Biochemist: The target is an (S)-ureidoglycine aminohydrolase cupin domain-containing protein from Alphaproteobacteria.

Target sequence: MSNLRVIRLSPDGDDVQGLSDWEDIPARRVLAGKEAKVRRHKFFVGDRSGGQVRVGVSEATAYSEKIDSYPKDEFMHVIEGSVTIIHDDGREETFVAGDSFFMPSGFNGVWKQTETIKKYFMVFDESVGG

Starting minibinder sequence: MKQIIKDFKKIIKTIKSLRDEEEMQKFAKNAVAVAYENAKTDEERDKILRAGWLMATQIAWDGYDDTLEDSLVIFE

Computed backbone of the complex, before any changes:
């Protein structure tokens, strides 16, 4: 039975749990960056037709990675720090605190962080594949 | 559905004890196949496949321990 209410998002998680412990970003994903780490708080995780919706806040230390066919649709709003997205054709765009952007499923490019980023996210993660 | 949740929690625990992505994927694929064969209804089989698909993506991309547990929401 659903217990749905409007959920306030906050940059440090909720008052009880906060953000998770830091976890390593898997080395296979790291193009550059020493000891790349991430932590997060998930405000919502819900099953939907065709996939799973997740809403949260995350913090990741500086690193870069090559993205080959991103598996999720992801909305992001930058709270602190920045990231540069480098497209396969070389076009670069930097998103800073206060900016929002959307990475569609199938995206190819480079995620380049030179500093820690904190961001809100909403992800749709497809649970049916080809 | 409660037994499937218990089985998947054990599957996730085993996946987390493995170090190699290829081993994780192989174990997950086999465990999902067993769960699928043992399922009693089409609803259970559909949810098992959907949870398996999410786990495979999470193993490949996220690599974060608590993300694997998100697949259990499908069974709730």
């Amino acid at each position: 039975m659903s217990n749905l209410r409007v959920i306030r998002l906050s940059p440090d998680g909720d008052d009880v749990q906060g953000l998770s412990d830091w976890e390593d970003i898997p080395a296979r994903r790291v193009l550059a960056g020493k000891e790349a780490k991430v932590r997060r708080h998930k405000f919502f995780v819900g099953d939907r037709s065709g996939g799973q919706v997740r809403v949260g806040v995350s913090e990741a230390t500086a690193y870069s990675e090559k993205i080959d066919s991103y598996p999720k649709d992801e909305f992001m709003h930058v709270i602190e720090g920045s990231v540069t997205i480098i497209h396969d054709d070389g076009r670069e765009e930097t998103f800073v605190a206060g900016d929002s952007f959307f990475m569609p499923s199938g995206f190819n490019g480079v995620w380049k962080q030179t500093e820690t980023i904190k961001k809100y996210f909403m992800v749709f993660d497809e649970s049916v594949g080809g | 559905m409660k037994q499937i949740i218990k089985d998947f929690k054990k599957i996730i625990k085993t996946i987390k004890s493995l170090r190699d992505e290829e081993e994780m994927q192989k174990f997950a694929k086999n465990a999902v196949a067993v769960a699928y064969e043992n399922a009693k209804t089409d609803e259970e089989r559909d949810k098992i496949l959907r949870a398996g698909w999410l786990m495979a993506t999470q193993i490949a991309w996220d690599g974060y321990d608590d993300t694997l547990e998100d697949s259990l929401v499908i069974f709730e």

Structural biologist: All the structures and binding outcomes here are computed predictions, not measurements.

Biochemist: Would you keep the R19D+D66S variant or drop it?

Structural biologist: Keep it; predicted binding improves, so it becomes the parent sequence. Both changes sit in binder loops. D66 lies near the target's like-charged E23, whereas S66 hydrogen-bonds to target R54. R19 has no steady contact, and D19 only grazes target R28. Less repulsion may help, but neither change can be credited alone.

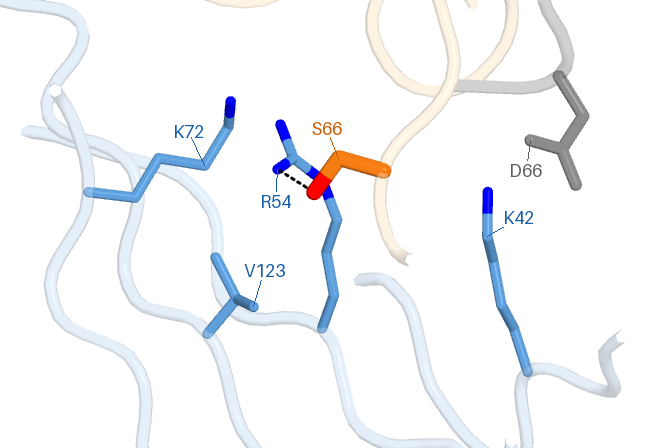
D66S near target K42, R54, K72 and V123, the old binder overlaid on the new pose, with the old side chain gray, the new orange and target residues blue. Dashes in these pictures mark polar contacts in a single prediction; the text follows the consensus of the predictions, so the two can differ.

Biochemist: How does D65N compare with the parent sequence?

Structural biologist: It falls far short in predicted affinity. In the binder's loop, D65 forms a salt bridge with target K119, hydrogen-bonds to S58 and rests against F121, despite the nearby acid E74. Asparagine is similar in shape but gives no reliable pose, suggesting that the charge matters.

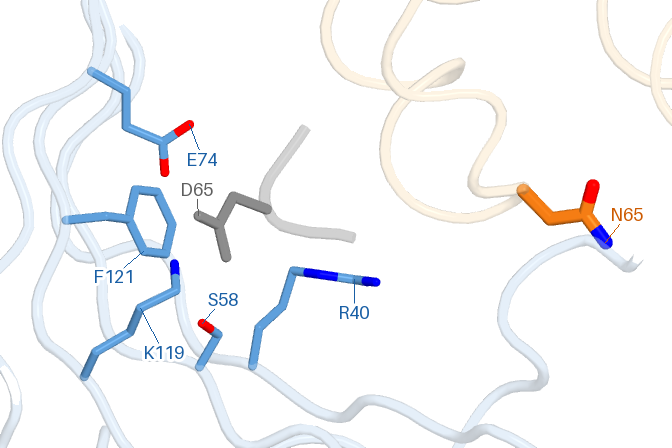
D65N on the parent's pose, with target R40, S58, E74, K119 and F121.

Biochemist: Is R50V affinity-enhancing, affinity-reducing or neutral?

Structural biologist: Strongly affinity-reducing, by prediction. R50, on the binder's third helix, hydrogen-bonds to the backbone of target R48 and leans on S127. Valine probably lacks the reach and the polar tip, and the binder cannot be placed with confidence.

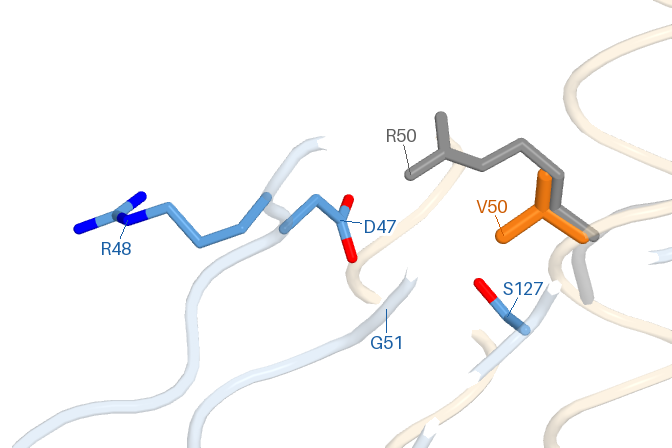
R50V on the parent's pose, with target D47, R48, G51 and S127.

Biochemist: Does D65H hurt binding?

Structural biologist: Yes, it hurts predicted binding. Histidine trades aspartate's contacts with target S58, K119 and F121 for a backbone hydrogen bond to E23. Salt bridges gained elsewhere apparently fail to compensate.

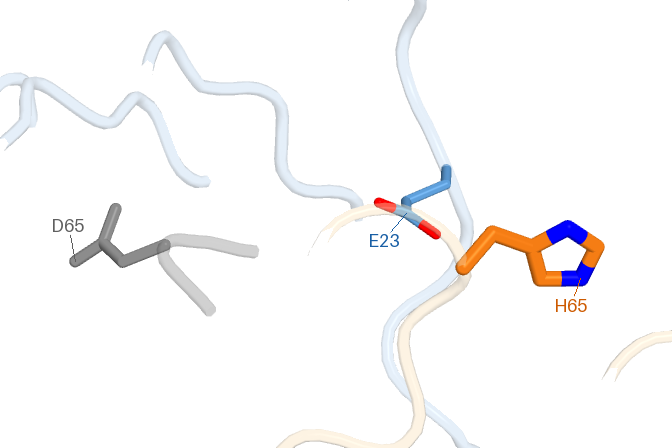
D65H near target E23, the old binder overlaid on the new pose.

Biochemist: Is S66Y+T67E bad news for binding?

Structural biologist: Yes, modelled binding suffers. In the binder's loop, Y66 loses serine's hydrogen bond to target R54, but lies against R54 and K72 and bonds to D125. E67 turns threonine's hydrogen bond with target K42 into a salt bridge. These contacts look reasonable and don't readily explain the decline.

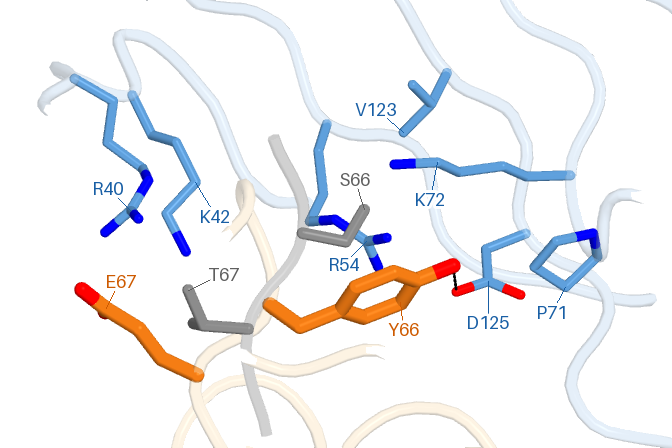
S66Y+T67E with target R40, K42, R54, K72 and D125.

Biochemist: Should Y64P be kept or dropped?

Structural biologist: Dropped; predicted binding falls sharply, with no dependable pose. The binder's loop residue Y64 nestles among target I25, V38, Y63 and W111, and its backbone hydrogen-bonds to R40. Proline removes the aromatic ring and the backbone NH, and may force an unsuitable bend.

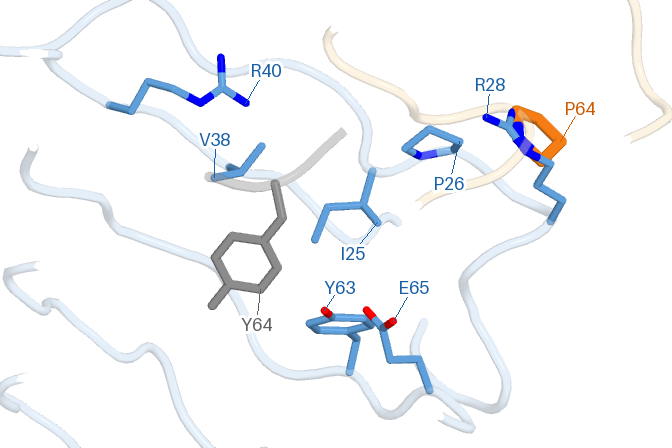
Y64P on the parent's pose, with target I25, V38, R40 and Y63.

Biochemist: How does L54D+I59Q measure up against the parent sequence?

Structural biologist: Its computed affinity is far lower, and its placement is uncertain. On the binder's third helix, L54 sits against target Q52, D125 and S127, while I59 bonds through its backbone to target R28 and R29. An aspartate beside D125 plausibly brings repulsion, though I59Q may contribute too.

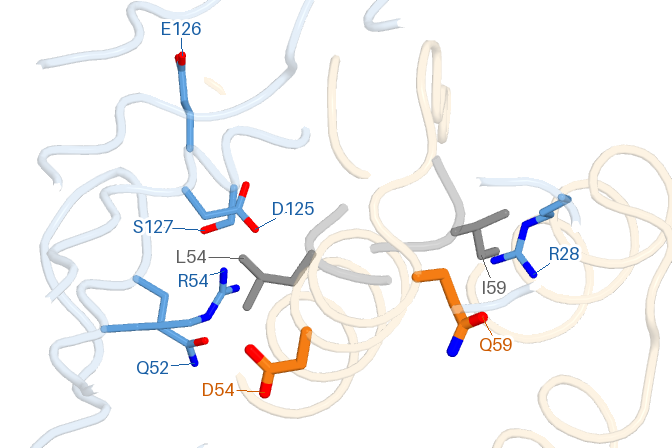
L54D+I59Q on the parent's pose, with target R28, Q52, D125 and S127.

Biochemist: How would you categorise D65I?

Structural biologist: As strongly affinity-reducing in the prediction. Isoleucine's hydrocarbon side chain can replace neither the hydrogen bond to target S58 nor the salt bridge to K119, which may be why no convincing pose emerges.

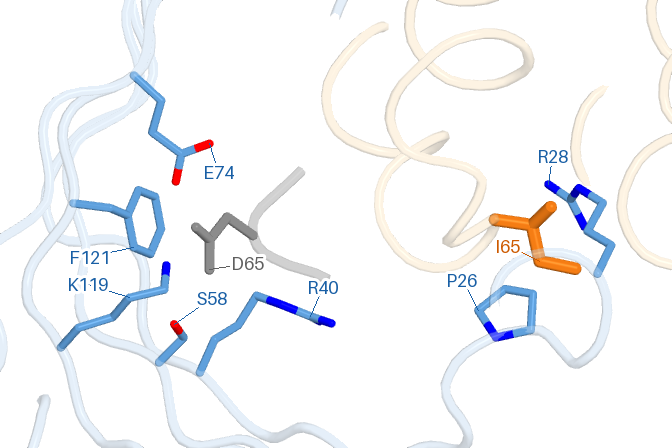
D65I on the parent's pose, with target S58, E74, K119 and F121.

Biochemist: Does W61N weaken binding?

Structural biologist: Yes, predicted binding is much weaker. The binder's loop residue W61 spreads its rings across target R29, E65, I67, Y70 and P71. Asparagine is probably too small and polar to cover that patch, and no trustworthy pose remains.

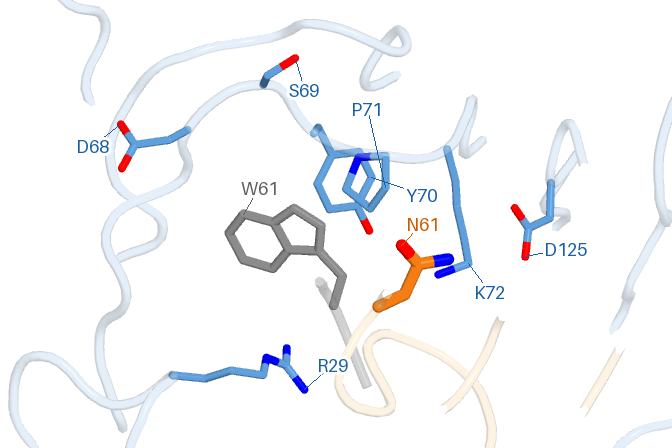
W61N with target R29, D68, Y70 and P71.

Biochemist: Does Y64D+S71V spell trouble?

Structural biologist: No, predicted binding is about the same, and the parent sequence stays. D64 gives up tyrosine's packing but keeps the backbone bond to target R40, and engages S58 and K119, the partners of binder D65 in the parent. These polar contacts may offset the lost ring. Position 71, on the binder's fourth helix, has no steady target contact with either side chain.

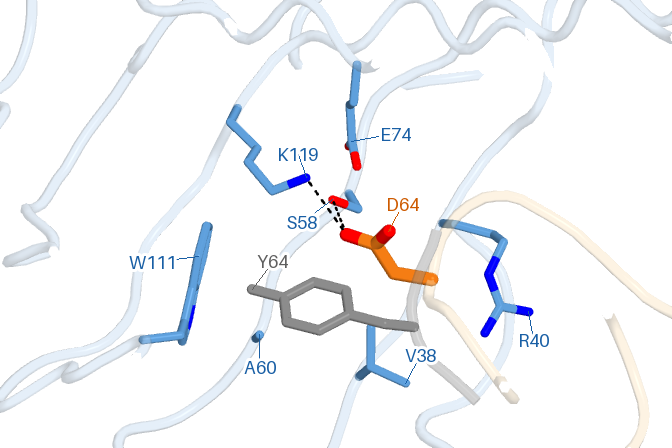
Y64D with target R40, S58, E74, W111 and K119.

Biochemist: Would you keep S66N?

Structural biologist: No, drop it; modelled binding suffers badly. Asparagine retains the hydrogen bond to target R54 and also touches K72, while binder T57 loses its bonds to target K72 and D125. The loop may prefer a smaller residue here, but the contacts don't explain so large a fall.

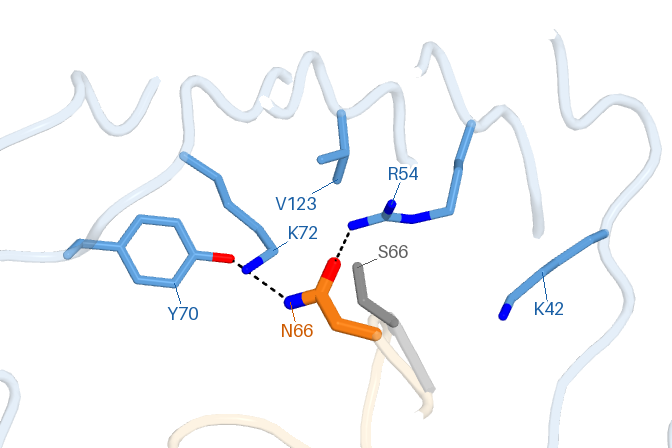
S66N with target K42, R54, Y70, K72 and V123.

Biochemist: Where does D62P stand relative to the parent sequence?

Structural biologist: Far ahead in predicted affinity, and it becomes the new parent sequence. In the binder's loop, D62 only brushes target P26, R28 and R29, whereas proline settles against them. Its ring may both fill that space and steady the loop. Binder E21 also gains a salt bridge to target R28. Binder T57 loses the same bonds as with S66N, so those seem dispensable.

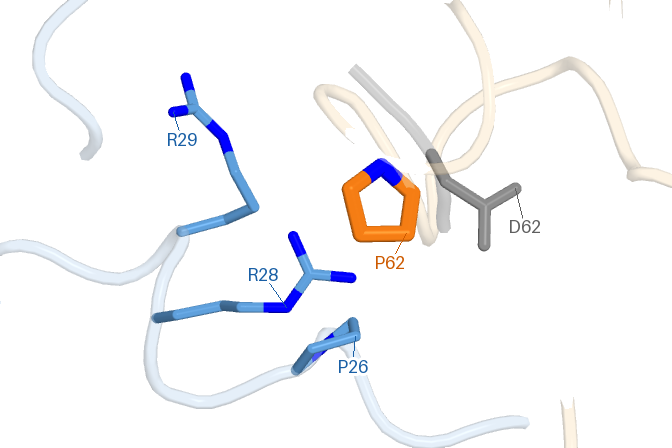
D62P with target P26, R28 and R29.

Biochemist: Which category fits W53K: enhancing, reducing or neutral?

Structural biologist: Affinity-enhancing, as computed, so the change joins the parent sequence. On the binder's third helix, lysine keeps tryptophan's hydrogen bond to the backbone of target E126 and its contacts with S127 and V128, and also reaches G129. A slender, flexible chain may fit the target's tail better. Binder R50 now bonds to target S127 and the backbone of S49.

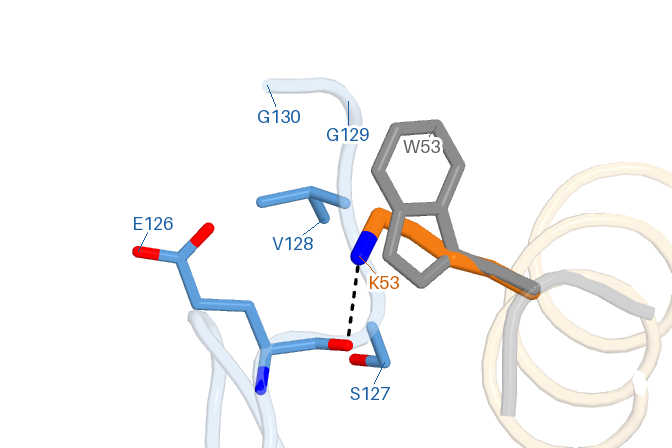
W53K with target E126, S127, V128, G129 and G130.

Biochemist: Does L54K harm binding?

Structural biologist: Yes, severely in the prediction, leaving no reliable pose. Lysine might seem a natural partner for target D125, but leucine's fit against Q52, D125 and S127 appears to matter more. Together with the variant containing L54D, this suggests that neither charge suits the position.

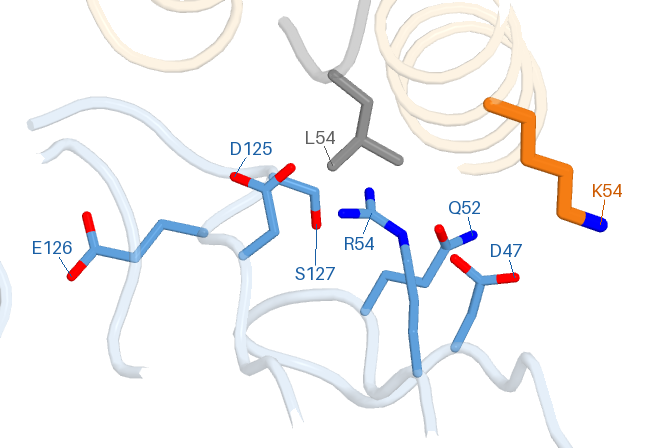
L54K on the parent's pose, with target Q52, R54, D125 and S127.

Biochemist: Is M24Q+R50L bad news?

Structural biologist: Yes, expected binding drops steeply. On the binder's second helix, Q24 turns methionine's faint touch on target R28 into a hydrogen bond. L50, however, loses arginine's bonds to target S49 and S127 and has no steady contact, while binder K53 loses its bond to target E126. R50L is the likelier cause, given R50V, but it isn't isolated here.

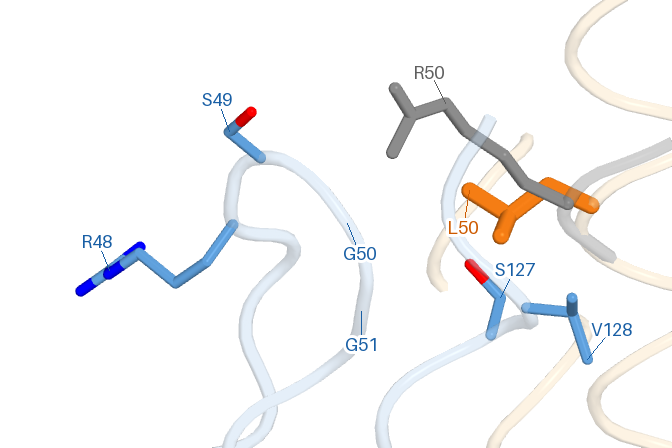
R50L with target R48, S49, S127 and V128.

Biochemist: Keep D65G, or drop it?

Structural biologist: Drop it; predicted binding weakens. Glycine merely skims target R40, K42, R54 and F121. As with the other replacements here, losing aspartate's links to target S58 and K119 is the likely cost.

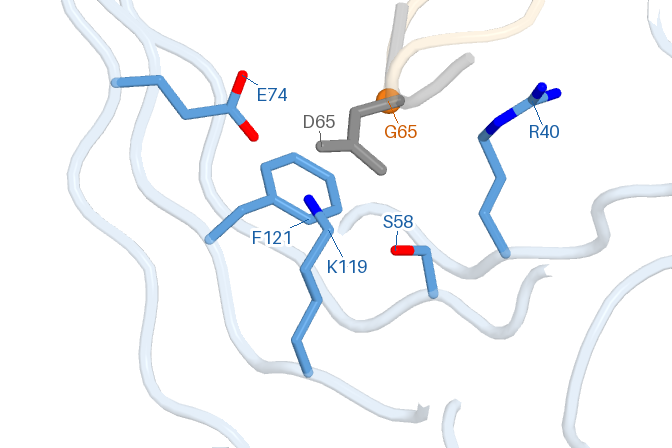
D65G with target R40, S58, E74, K119 and F121.

Biochemist: How does Y64H compare with the parent sequence?

Structural biologist: It matches it closely in predicted affinity and isn't carried forward. Histidine keeps the backbone bond to target R40, exchanges a hydrogen bond to target E65 for one to Y63, and lies against V38, A60, W111 and K119. Binder D65 shifts its salt bridging from target K119 to R54 and K72, so the loop seems to have an alternative arrangement.

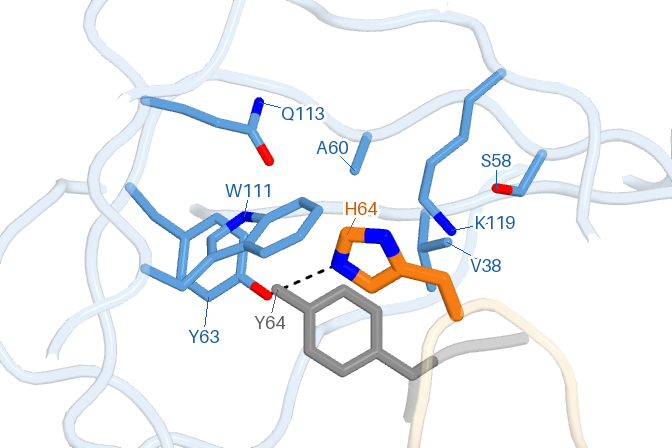
Y64H with target V38, A60, Y63, W111 and K119.

Biochemist: How would you classify R50H+D65P?

Structural biologist: As strongly affinity-reducing in the model. H50 keeps arginine's contacts with target S127 and V128 but loses the bond to S49. P65 still touches target F121 and makes a backbone bond to R40, but gives up S58 and K119. Either change, or both, could be responsible.

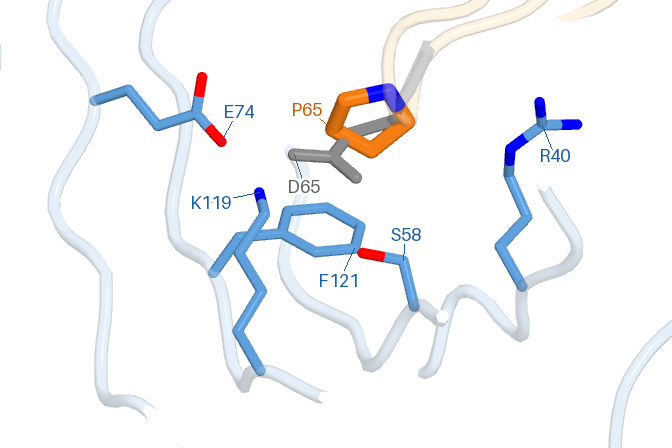
D65P with target R40, S58, E74, K119 and F121.

Biochemist: Does K53R hurt binding?

Structural biologist: Yes, predicted binding is far worse, despite the conserved charge. Arginine bonds to the backbone of target S127 and G129 instead of E126 and loses lysine's snug fit along the tail. Binder R50 also leaves target S127 for other partners. The broader head group may disturb how these neighbors share the site.

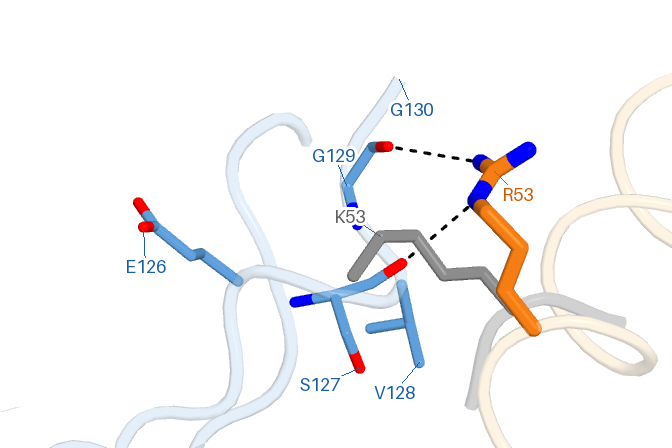
K53R with target E126, S127, V128, G129 and G130.

Biochemist: Which variant is best overall?

Structural biologist: The one carrying R19D+W53K+D62P+D66S. It is predicted to bind far better than the starting sequence, with a confidently modelled interface.

Its sequence: MKQIIKDFKKIIKTIKSLDDEEEMQKFAKNAVAVAYENAKTDEERDKILRAGKLMATQIAWPGYDSTLEDSLVIFE

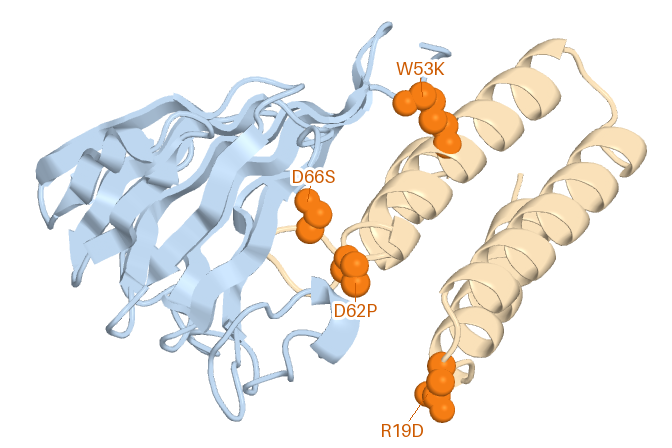
The whole final complex, with the target pale blue, the binder pale orange and the side chains of R19D+W53K+D62P+D66S as orange spheres.

Biochemist: What does this target want from a binder?

Structural biologist: The predictions favor a closely fitted loop, with a large aromatic at binder position 61 over target I67, Y70 and P71, and proline at 62 against target P26, R28 and R29. They favor aspartate at 65 for target S58 and K119, and a small hydrogen-bonding serine at 66 for target R54. Binder position 64 is more forgiving: histidine serves, as does aspartate alongside S71V, both keeping the backbone bond to target R40.

On the binder's third helix, they favor arginine at 50 and lysine at 53 along the target's tail, with leucine at 54. The best variant also has acids facing basic residues, binder E21 with target R28 and binder D70 with target K42 and R54, though no variant tests these.

The predictions argue against removing the acid at binder position 65, shrinking 50 or 61, placing a charge at 54, enlarging the serine at 66 or putting proline at 64. Even conservative changes call for caution, since D65N and K53R both sharply lower predicted binding.